# Minibinder variants against a Fusobacterium winged helix DNA-binding domain protein

The binder covers a mostly helical surface of its target, a winged helix DNA-binding domain protein from Fusobacterium. Aromatic and aliphatic side chains make up much of this surface, with serines and charged residues among them. All structures and binding outcomes here come from computation, not from experiment.

Target sequence: MEKINSITEWFEFSSKFQKIEEKLEDAIKNTVHTISLKEFSFLYYLSISEHKSMRLQSLSELVGLSQSALSRLVVRMEKSSCGVIKKHSCEEDKRGIYISLTEKGEEIVKIILKSLQKVLDDINLIGG

Starting binder, 79 residues: SISEEDKEEMKEDFKRMLRLLRFLFSLPGAKYTKKNKKFVEKALKELSKRPFDAKDADEFRKTMKKMLKIILEAFKKGQ

Predicted complex (target, then binder):
């Protein structure tokens, strides 16, 4: 009985979460149709990071992608018509691959954030 | 009982949801409590570090109810 209730609660939770994801995805795509929610979260984390740059390994945990999947996404985003990121190695940390937000990427993040403001107002994240 | 495959799927799905909430809490203008933010970060850290077991299934249930409450309040803003 309780195991069935917990599974039902899981599906209800997952459905409501999916609706939030869809609203965010729609807002982003109506602003810049080539950028997904996952790609925007990647750009956003870069935009708030020190020097607009992060190690590839750090980004992989934040966005929930394996390093191989993230590397493929980086290649795709670096070659996009927007040119929103750039991959490089740091001379001071030669063990790491770094991803940096370009000036164009910063502009895109700003535009998308404005579009998300209305969605954020509708998402009432209330706690105690 | 829940199969090991189902446990792993639920764990990964839960981590995906927690990551989205962490992202949402980081956005400018996001409405949240520090308590809810710390809860999400702690839950992600704990889920990433250890094998899933029966105690985790019970903690998933409790955590799921808490996250559902947060999401329901987010949807209720427009009512």
């Amino acid at each position: 009985m309780e195991k069935i209730n917990s599974i039902t609660e899981w599906f209800e939770f997952s459905s409501k979460f999916q609706k939030i994801e869809e609203k965010l995805e729609d807002a982003i795509k109506n602003t810049v149709h080539t950028i997904s929610l996952k790609e925007f979260s990647f750009l956003y984390y870069l935009s708030i990071s020190e020097h607009k740059s992060m190690r590839l390994q750090s980004l992989s945990e934040l966005v929930g992608l394996s390093q191989s999947a993230l590397s493929r996404l980086v290649v795709r985003m670096e070659k996009s018509s927007c040119g929103v990121i750039k991959k490089h190695s740091c001379e001071e940390d030669k063990r790491g691959i770094y991803i940096s937000l370009t000036e164009k990427g910063e502009e895109i993040v700003k535009i998308i954030l404005k579009s998300l403001q209305k969605v954020l107002d509708d998402i009432n994240l209330i706690g105690g | 009982s829940i199969s090991e495959e189902d446990k792993e799927e639920m764990k990964e799905d839960f981590k995906r949801m927690l990551r989205l909430l962490r992202f949402l809490f980081s956005l400018p203008g996001a409405k949240y409590t520090k308590k809810n933010k710390k809860f999400v970060e702690k839950a992600l850290k704990e889920l990433s570090k250890r094998p899933f077991d029966a105690k985790d299934a019970d903690e998933f249930r409790k955590t799921m109810k808490k996250m559902l409450k947060i999401i329901l309040e987010a949807f209720k803003k427009g009512q």

At the start, the binder's first helix runs from target Trp10 and Phe17 to target Tyr44 and Tyr45, while its third helix lies against target Phe13 and Ile20. Each trial makes its replacements in the baseline, the best binder so far.

1. Valine in place of Phe23, with alanine in place of Lys77, yields a binder predicted to grip the target less firmly than the baseline. In the first helix, Phe23 rests against target Phe40, Ser41, Tyr44 and Tyr45. Valine reaches only Tyr45, and the binder shifts position. Alanine gives up just a glancing contact with target Asp121, so the lost ring is the likelier cause.

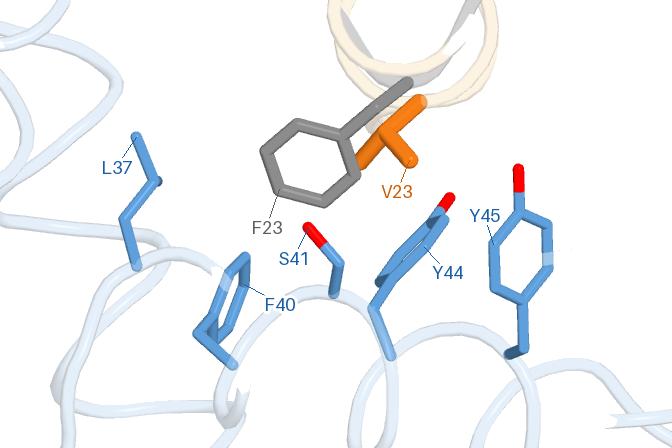
Valine in place of binder Phe23 near target Phe40, Tyr44 and Tyr45, with the old side chain gray, the new one orange and target residues blue. These views use one predicted model apiece and draw its polar contacts as dashes; the text counts only contacts that most of the models share.

2. With histidine in place of Lys65 and methionine in place of Lys77, predicted affinity is about level, and the baseline stays. These third-helix lysines only graze target Glu9 and Asp121, respectively. Histidine makes no lasting contact, while methionine settles against target Ile20 with no evident net benefit.

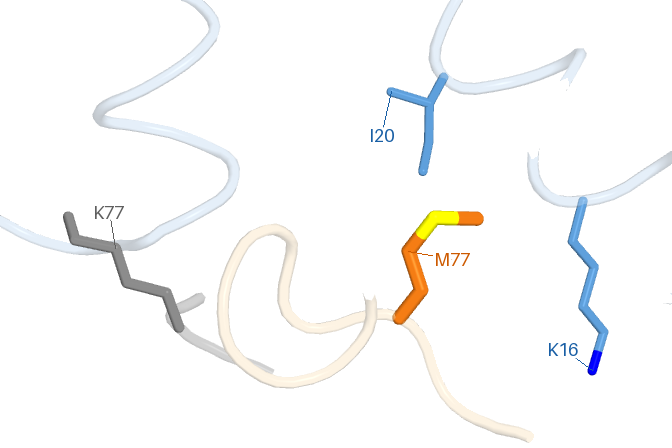
Methionine in place of binder Lys77 near target Lys16 and Ile20, with the old binder overlaid on the new pose.

3. Put asparagine in place of Phe23 and leucine in place of Lys77, and the binder ends up far weaker in the prediction. It cannot be placed reliably on the target, so the new contacts are unknown. A small polar amide is plausibly a poor substitute for a ring among target Phe40, Tyr44 and Tyr45.

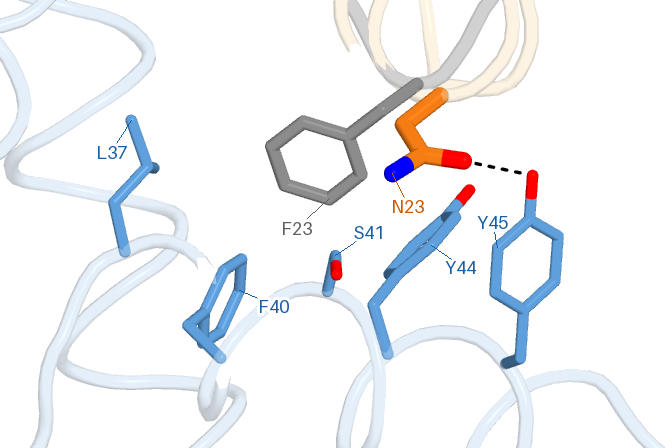
Asparagine in place of binder Phe23, with target Leu37, Phe40, Ser41, Tyr44 and Tyr45.

4. Arginine in place of Lys77 is expected to bind on par with the baseline and is not kept. The charge stays positive, and the faint contact with target Asp121 disappears, suggesting that this third-helix position contributes little.

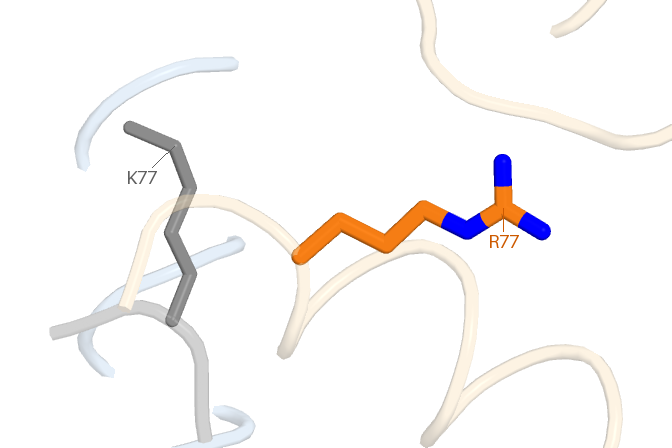
Arginine in place of binder Lys77, with the old binder overlaid on the new pose and no target residue near enough to draw.

5. Isoleucine in place of Asp6 and phenylalanine in place of Met17 give a firmer predicted grip, and this variant becomes the baseline. Both lie in the first helix, where position 6 has no stable target contact before or after. Methionine touches target Trp10, Phe13 and Phe17, whereas the new ring lies against target Ser14 and Phe17. Binder Leu20 and Leu21 lose contact with target Phe17, and binder Lys65 gains target Phe13. Aromatic packing may help, but the trial does not separate the two replacements.

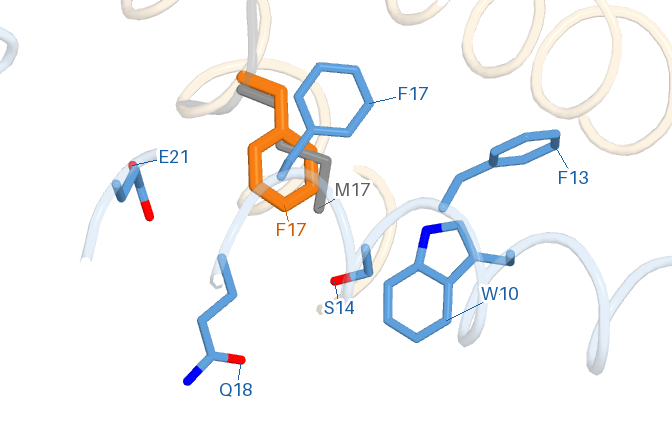
Phenylalanine in place of binder Met17, with target Trp10, Phe13, Ser14 and Phe17.

6. With histidine in place of both Arg22 and Gln79, computed affinity goes down. From the first helix, Arg22 hydrogen bonds to the backbone of target Glu61 and Leu62. The shorter histidine bonds to and leans on target Tyr45 instead, and binder Phe23 loses its packing there, which may explain the decline. Position 79, at the chain's end, has no steady contact in either form.

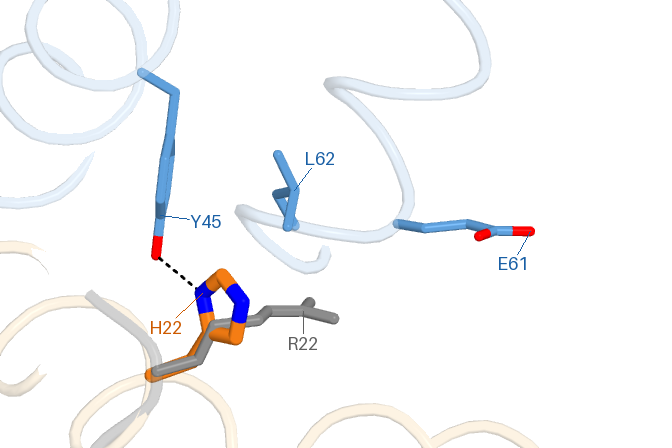
Histidine in place of binder Arg22, with target Tyr45, Glu61 and Leu62.

7. Put methionine in place of Leu27 and lysine in place of Phe75, and the modelled binding ends up weaker. In the loop after the first helix, methionine keeps target Tyr44 and adds Leu116 and Leu120. In the third helix, Phe75 covers target Leu120, but lysine lies against target Asn124. Trading that ring for a charged side chain may cost more than the added loop contacts return.

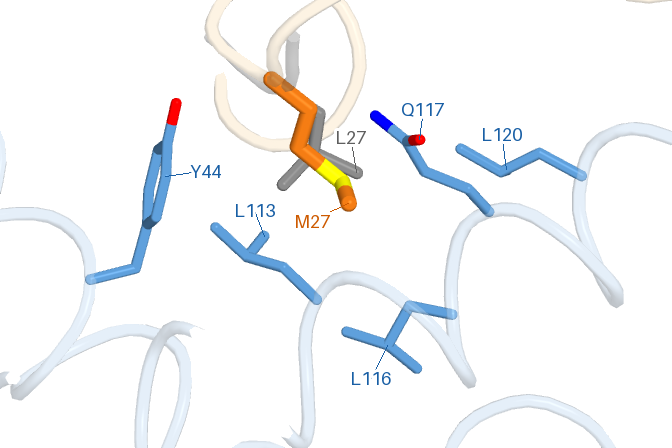
Methionine in place of binder Leu27, with target Tyr44, Leu116 and Leu120.

8. Tyrosine in place of Leu20 is expected to make a far poorer binder than the baseline. This first-helix leucine sits against target Glu21, and tyrosine touches both Glu21 and target Phe17. Other contacts rearrange, including the loss of binder Arg22's bond to target Glu61 and of binder Met67's contact with target Phe17. The larger, hydroxyl-bearing ring probably fits badly and disturbs its surroundings.

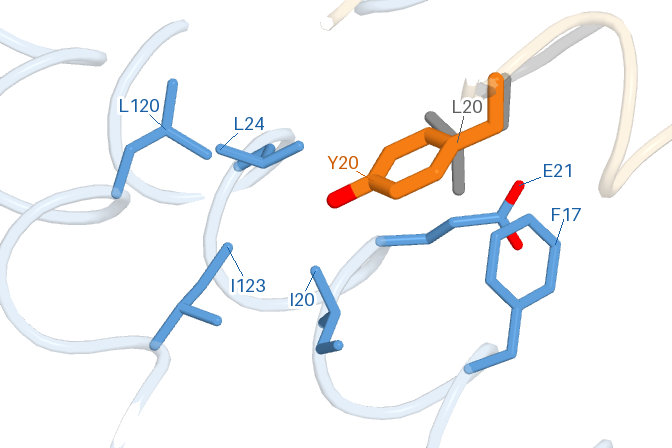
Tyrosine in place of binder Leu20, with target Phe17, Ile20, Glu21 and Leu24.

9. Histidine in place of Leu20, with valine in place of Phe75, yields a much looser predicted grip. The original residues meet target Glu21 and Leu120, respectively, but the variant has no dependable bound arrangement to compare. A polar ring at 20, a smaller side chain at 75, or both could be responsible.

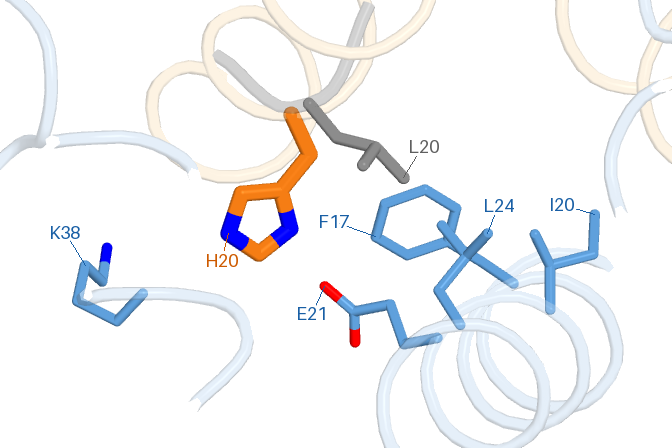
Histidine in place of binder Leu20, with target Phe17, Ile20, Glu21 and Leu24.

10. With lysine in place of Arg22 and isoleucine in place of Leu27, predicted affinity falls. Lysine keeps the charge but loses arginine's bonds to the backbone of target Glu61 and Leu62. Isoleucine contacts target Leu113 and Leu120 instead of Tyr44. Binder Pro28 also leaves Tyr44, and binder Phe23 loses its backbone bond to target Tyr45, so loosening around these tyrosines may contribute.

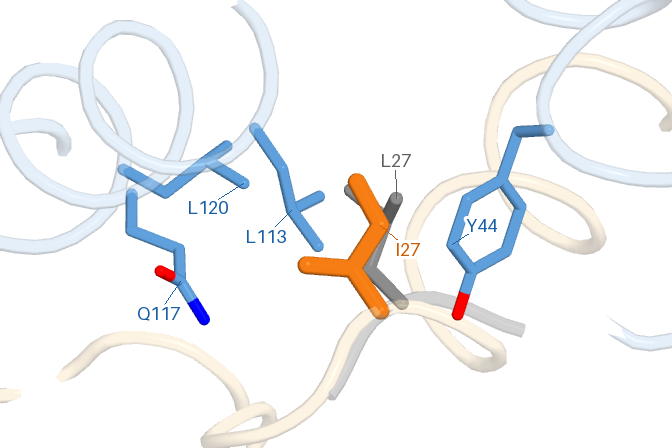
Isoleucine in place of binder Leu27, with target Tyr44, Leu113 and Leu120.

11. Put methionine in place of both Arg22 and Leu24, and the variant is predicted to bind much like the baseline, which stays. Position 22 loses its bonds to the target backbone and only brushes target Tyr45. Nearby in the first helix, position 24 moves from target Leu120 to Ile20. Either arginine's bonds are dispensable or the second replacement compensates.

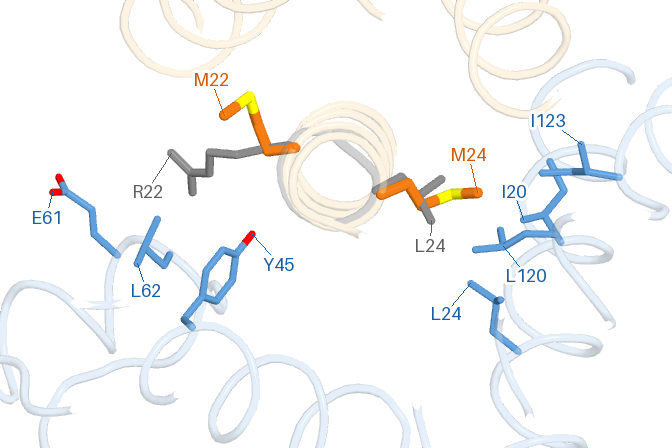
Methionines in place of binder Leu24 and Arg22, with target Ile20, Tyr45, Leu62 and Leu120.

12. Isoleucine in place of Arg16 is expected to make a far better binder, and it enters the baseline. In the first helix, arginine forms a salt bridge with target Glu21, which isoleucine scarcely reaches. Binder Ile6, Glu9 and Met10 all gain contact with target Phe11, while binder Arg22 lets go of target Glu61 and Leu62. The helix appears to settle differently, and the new packing may be worth more than polar bonds that must compete with water.

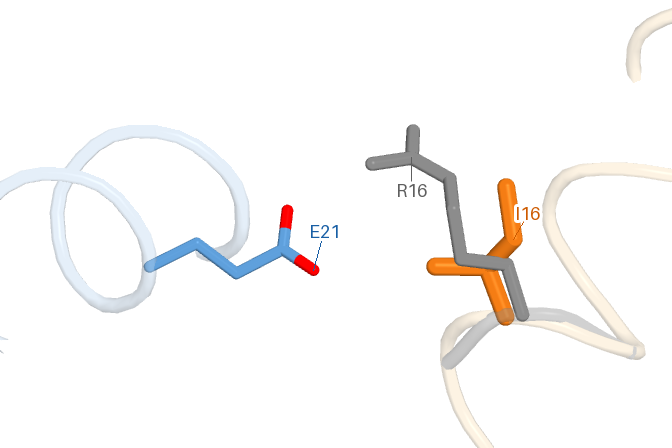
Isoleucine in place of binder Arg16, with target Glu21.

13. Methionine in place of binder Phe17 yields about the same predicted grip, so phenylalanine stays. Both side chains touch target Trp10, Phe13, Ser14 and Phe17. In this baseline, a large nonpolar side chain seems sufficient whether or not it is aromatic.

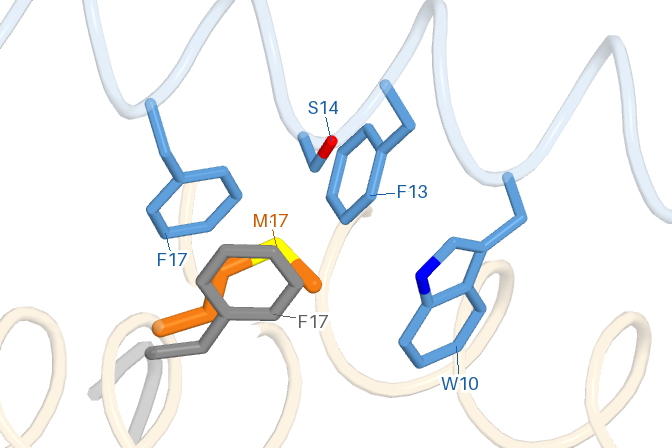
Methionine in place of binder Phe17, with target Trp10, Phe13, Ser14 and Phe17.

14. With threonine in place of Asp58, computed affinity is essentially flat, and the baseline stands. This third-helix aspartate hydrogen bonds to target Ser6 and lies near the like charge of target Glu9. Threonine keeps the bond and removes the charge, which suggests that the repulsion costs little.

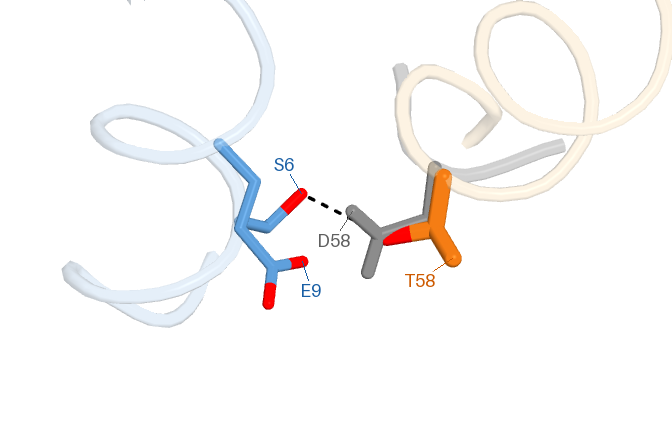
Threonine in place of binder Asp58, with target Ser6 and Glu9.

15. Put leucine in place of Phe23 and glutamine in place of Ala57, and modelled binding ends up about the same, so neither is kept. Phenylalanine spans target Leu37, Phe40, Ser41, Tyr44 and Tyr45, whereas leucine touches Ser41 and makes a backbone hydrogen bond to Tyr45. In the third helix, glutamine retains alanine's contact with target Trp10 and adds hydrogen bonding to target Ser6. Leucine may be an adequate substitute, or glutamine may offset a loss.

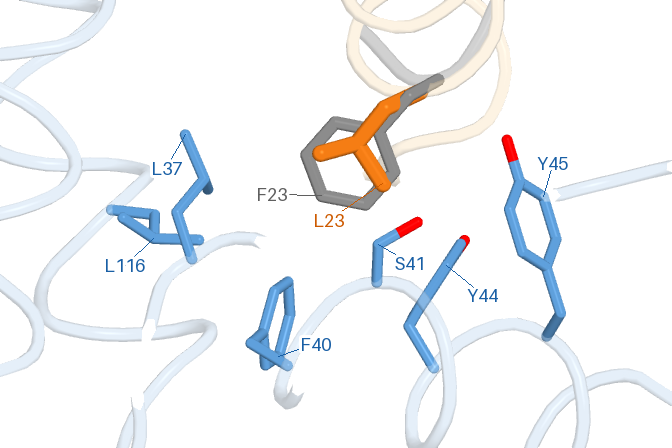
Leucine in place of binder Phe23, with target Leu37, Phe40, Ser41, Tyr44 and Tyr45.

16. Phenylalanine in place of Met10, with lysine in place of Arg19, is expected to make a far poorer binder. In the baseline's first helix, Met10 lies against target Trp10 and Phe11, and Arg19 against target Gly64. The variant's placement is too uncertain for contacts to explain the result. A rigid ring might crowd the target's aromatics, but the lysine could also matter.

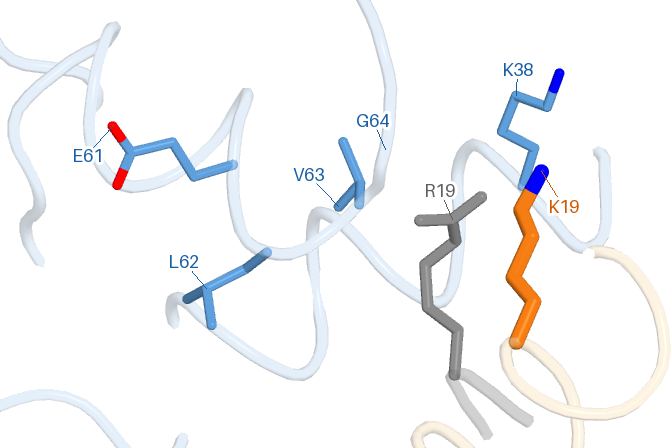
Lysine in place of binder Arg19, with target Glu61, Leu62, Val63 and Gly64.

17. Tyrosine in place of binder Phe17 and arginine in place of Leu20 yield a much weaker predicted grip. Tyrosine keeps the same target neighbours, and arginine adds a salt bridge to target Glu21. However, the binder shifts, and its Ile6, Glu9 and Met10 all lose target Phe11. Accommodating polar groups in this largely nonpolar region may be what displaces the helix.

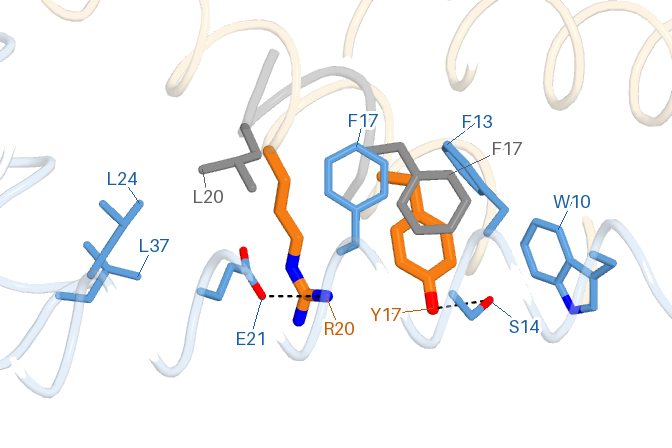
Tyrosine in place of binder Phe17 and arginine in place of binder Leu20, with target Trp10, Phe13, Phe17 and Glu21.

18. With leucine in place of Met64, predicted affinity holds about steady, and methionine stays. Both side chains reach from the third helix to target Trp10 and Phe13, so either nonpolar shape seems to serve.

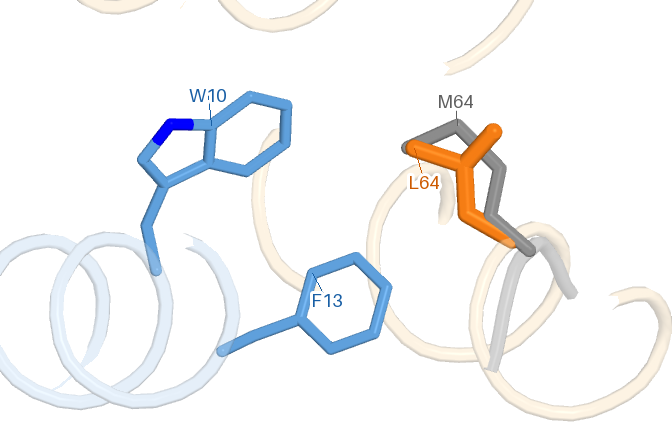
Leucine in place of binder Met64, with target Trp10 and Phe13.

The best design overall is the variant from trial 12, which is predicted to bind far better than the start. It carries isoleucine in place of Asp6, isoleucine in place of Arg16 and phenylalanine in place of Met17.

Final binder: SISEEIKEEMKEDFKIFLRLLRFLFSLPGAKYTKKNKKFVEKALKELSKRPFDAKDADEFRKTMKKMLKIILEAFKKGQ

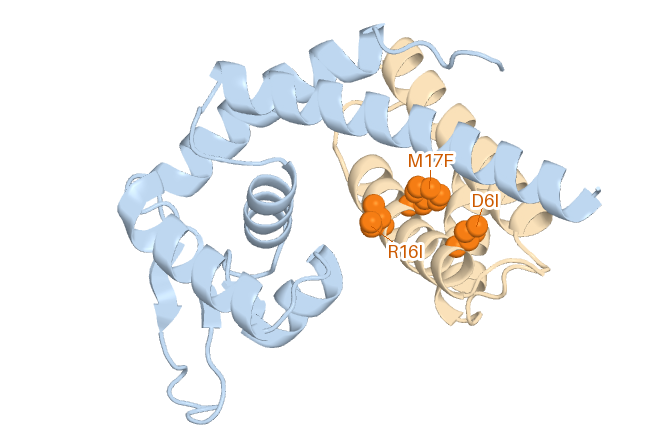
The whole final complex, with the target pale blue, the binder pale orange and the side chains that differ from the start as orange spheres.

The predictions favor a binder that lays a nonpolar face along target Trp10, Phe11, Phe13 and Phe17. Binder Ile6 and Met10 form part of that face, with phenylalanine or methionine at 17 and methionine or leucine at 64. Isoleucine is strongly favored over arginine at binder position 16, although it hardly contacts the target. Toward target Tyr44, Tyr45 and Leu120, the predictions support keeping binder Phe23, Leu27 and Phe75, though each is varied only alongside another replacement. Leucine at 23 is tolerated in the company of glutamine at 57, and positions 58 and 77 allow some latitude.

The predictions disfavor small or polar side chains at binder position 23, and they favor keeping leucine at 20, where every variant with tyrosine, histidine or arginine fares far worse. They also argue against securing a salt bridge to target Glu21 at the expense of packing against target Phe11.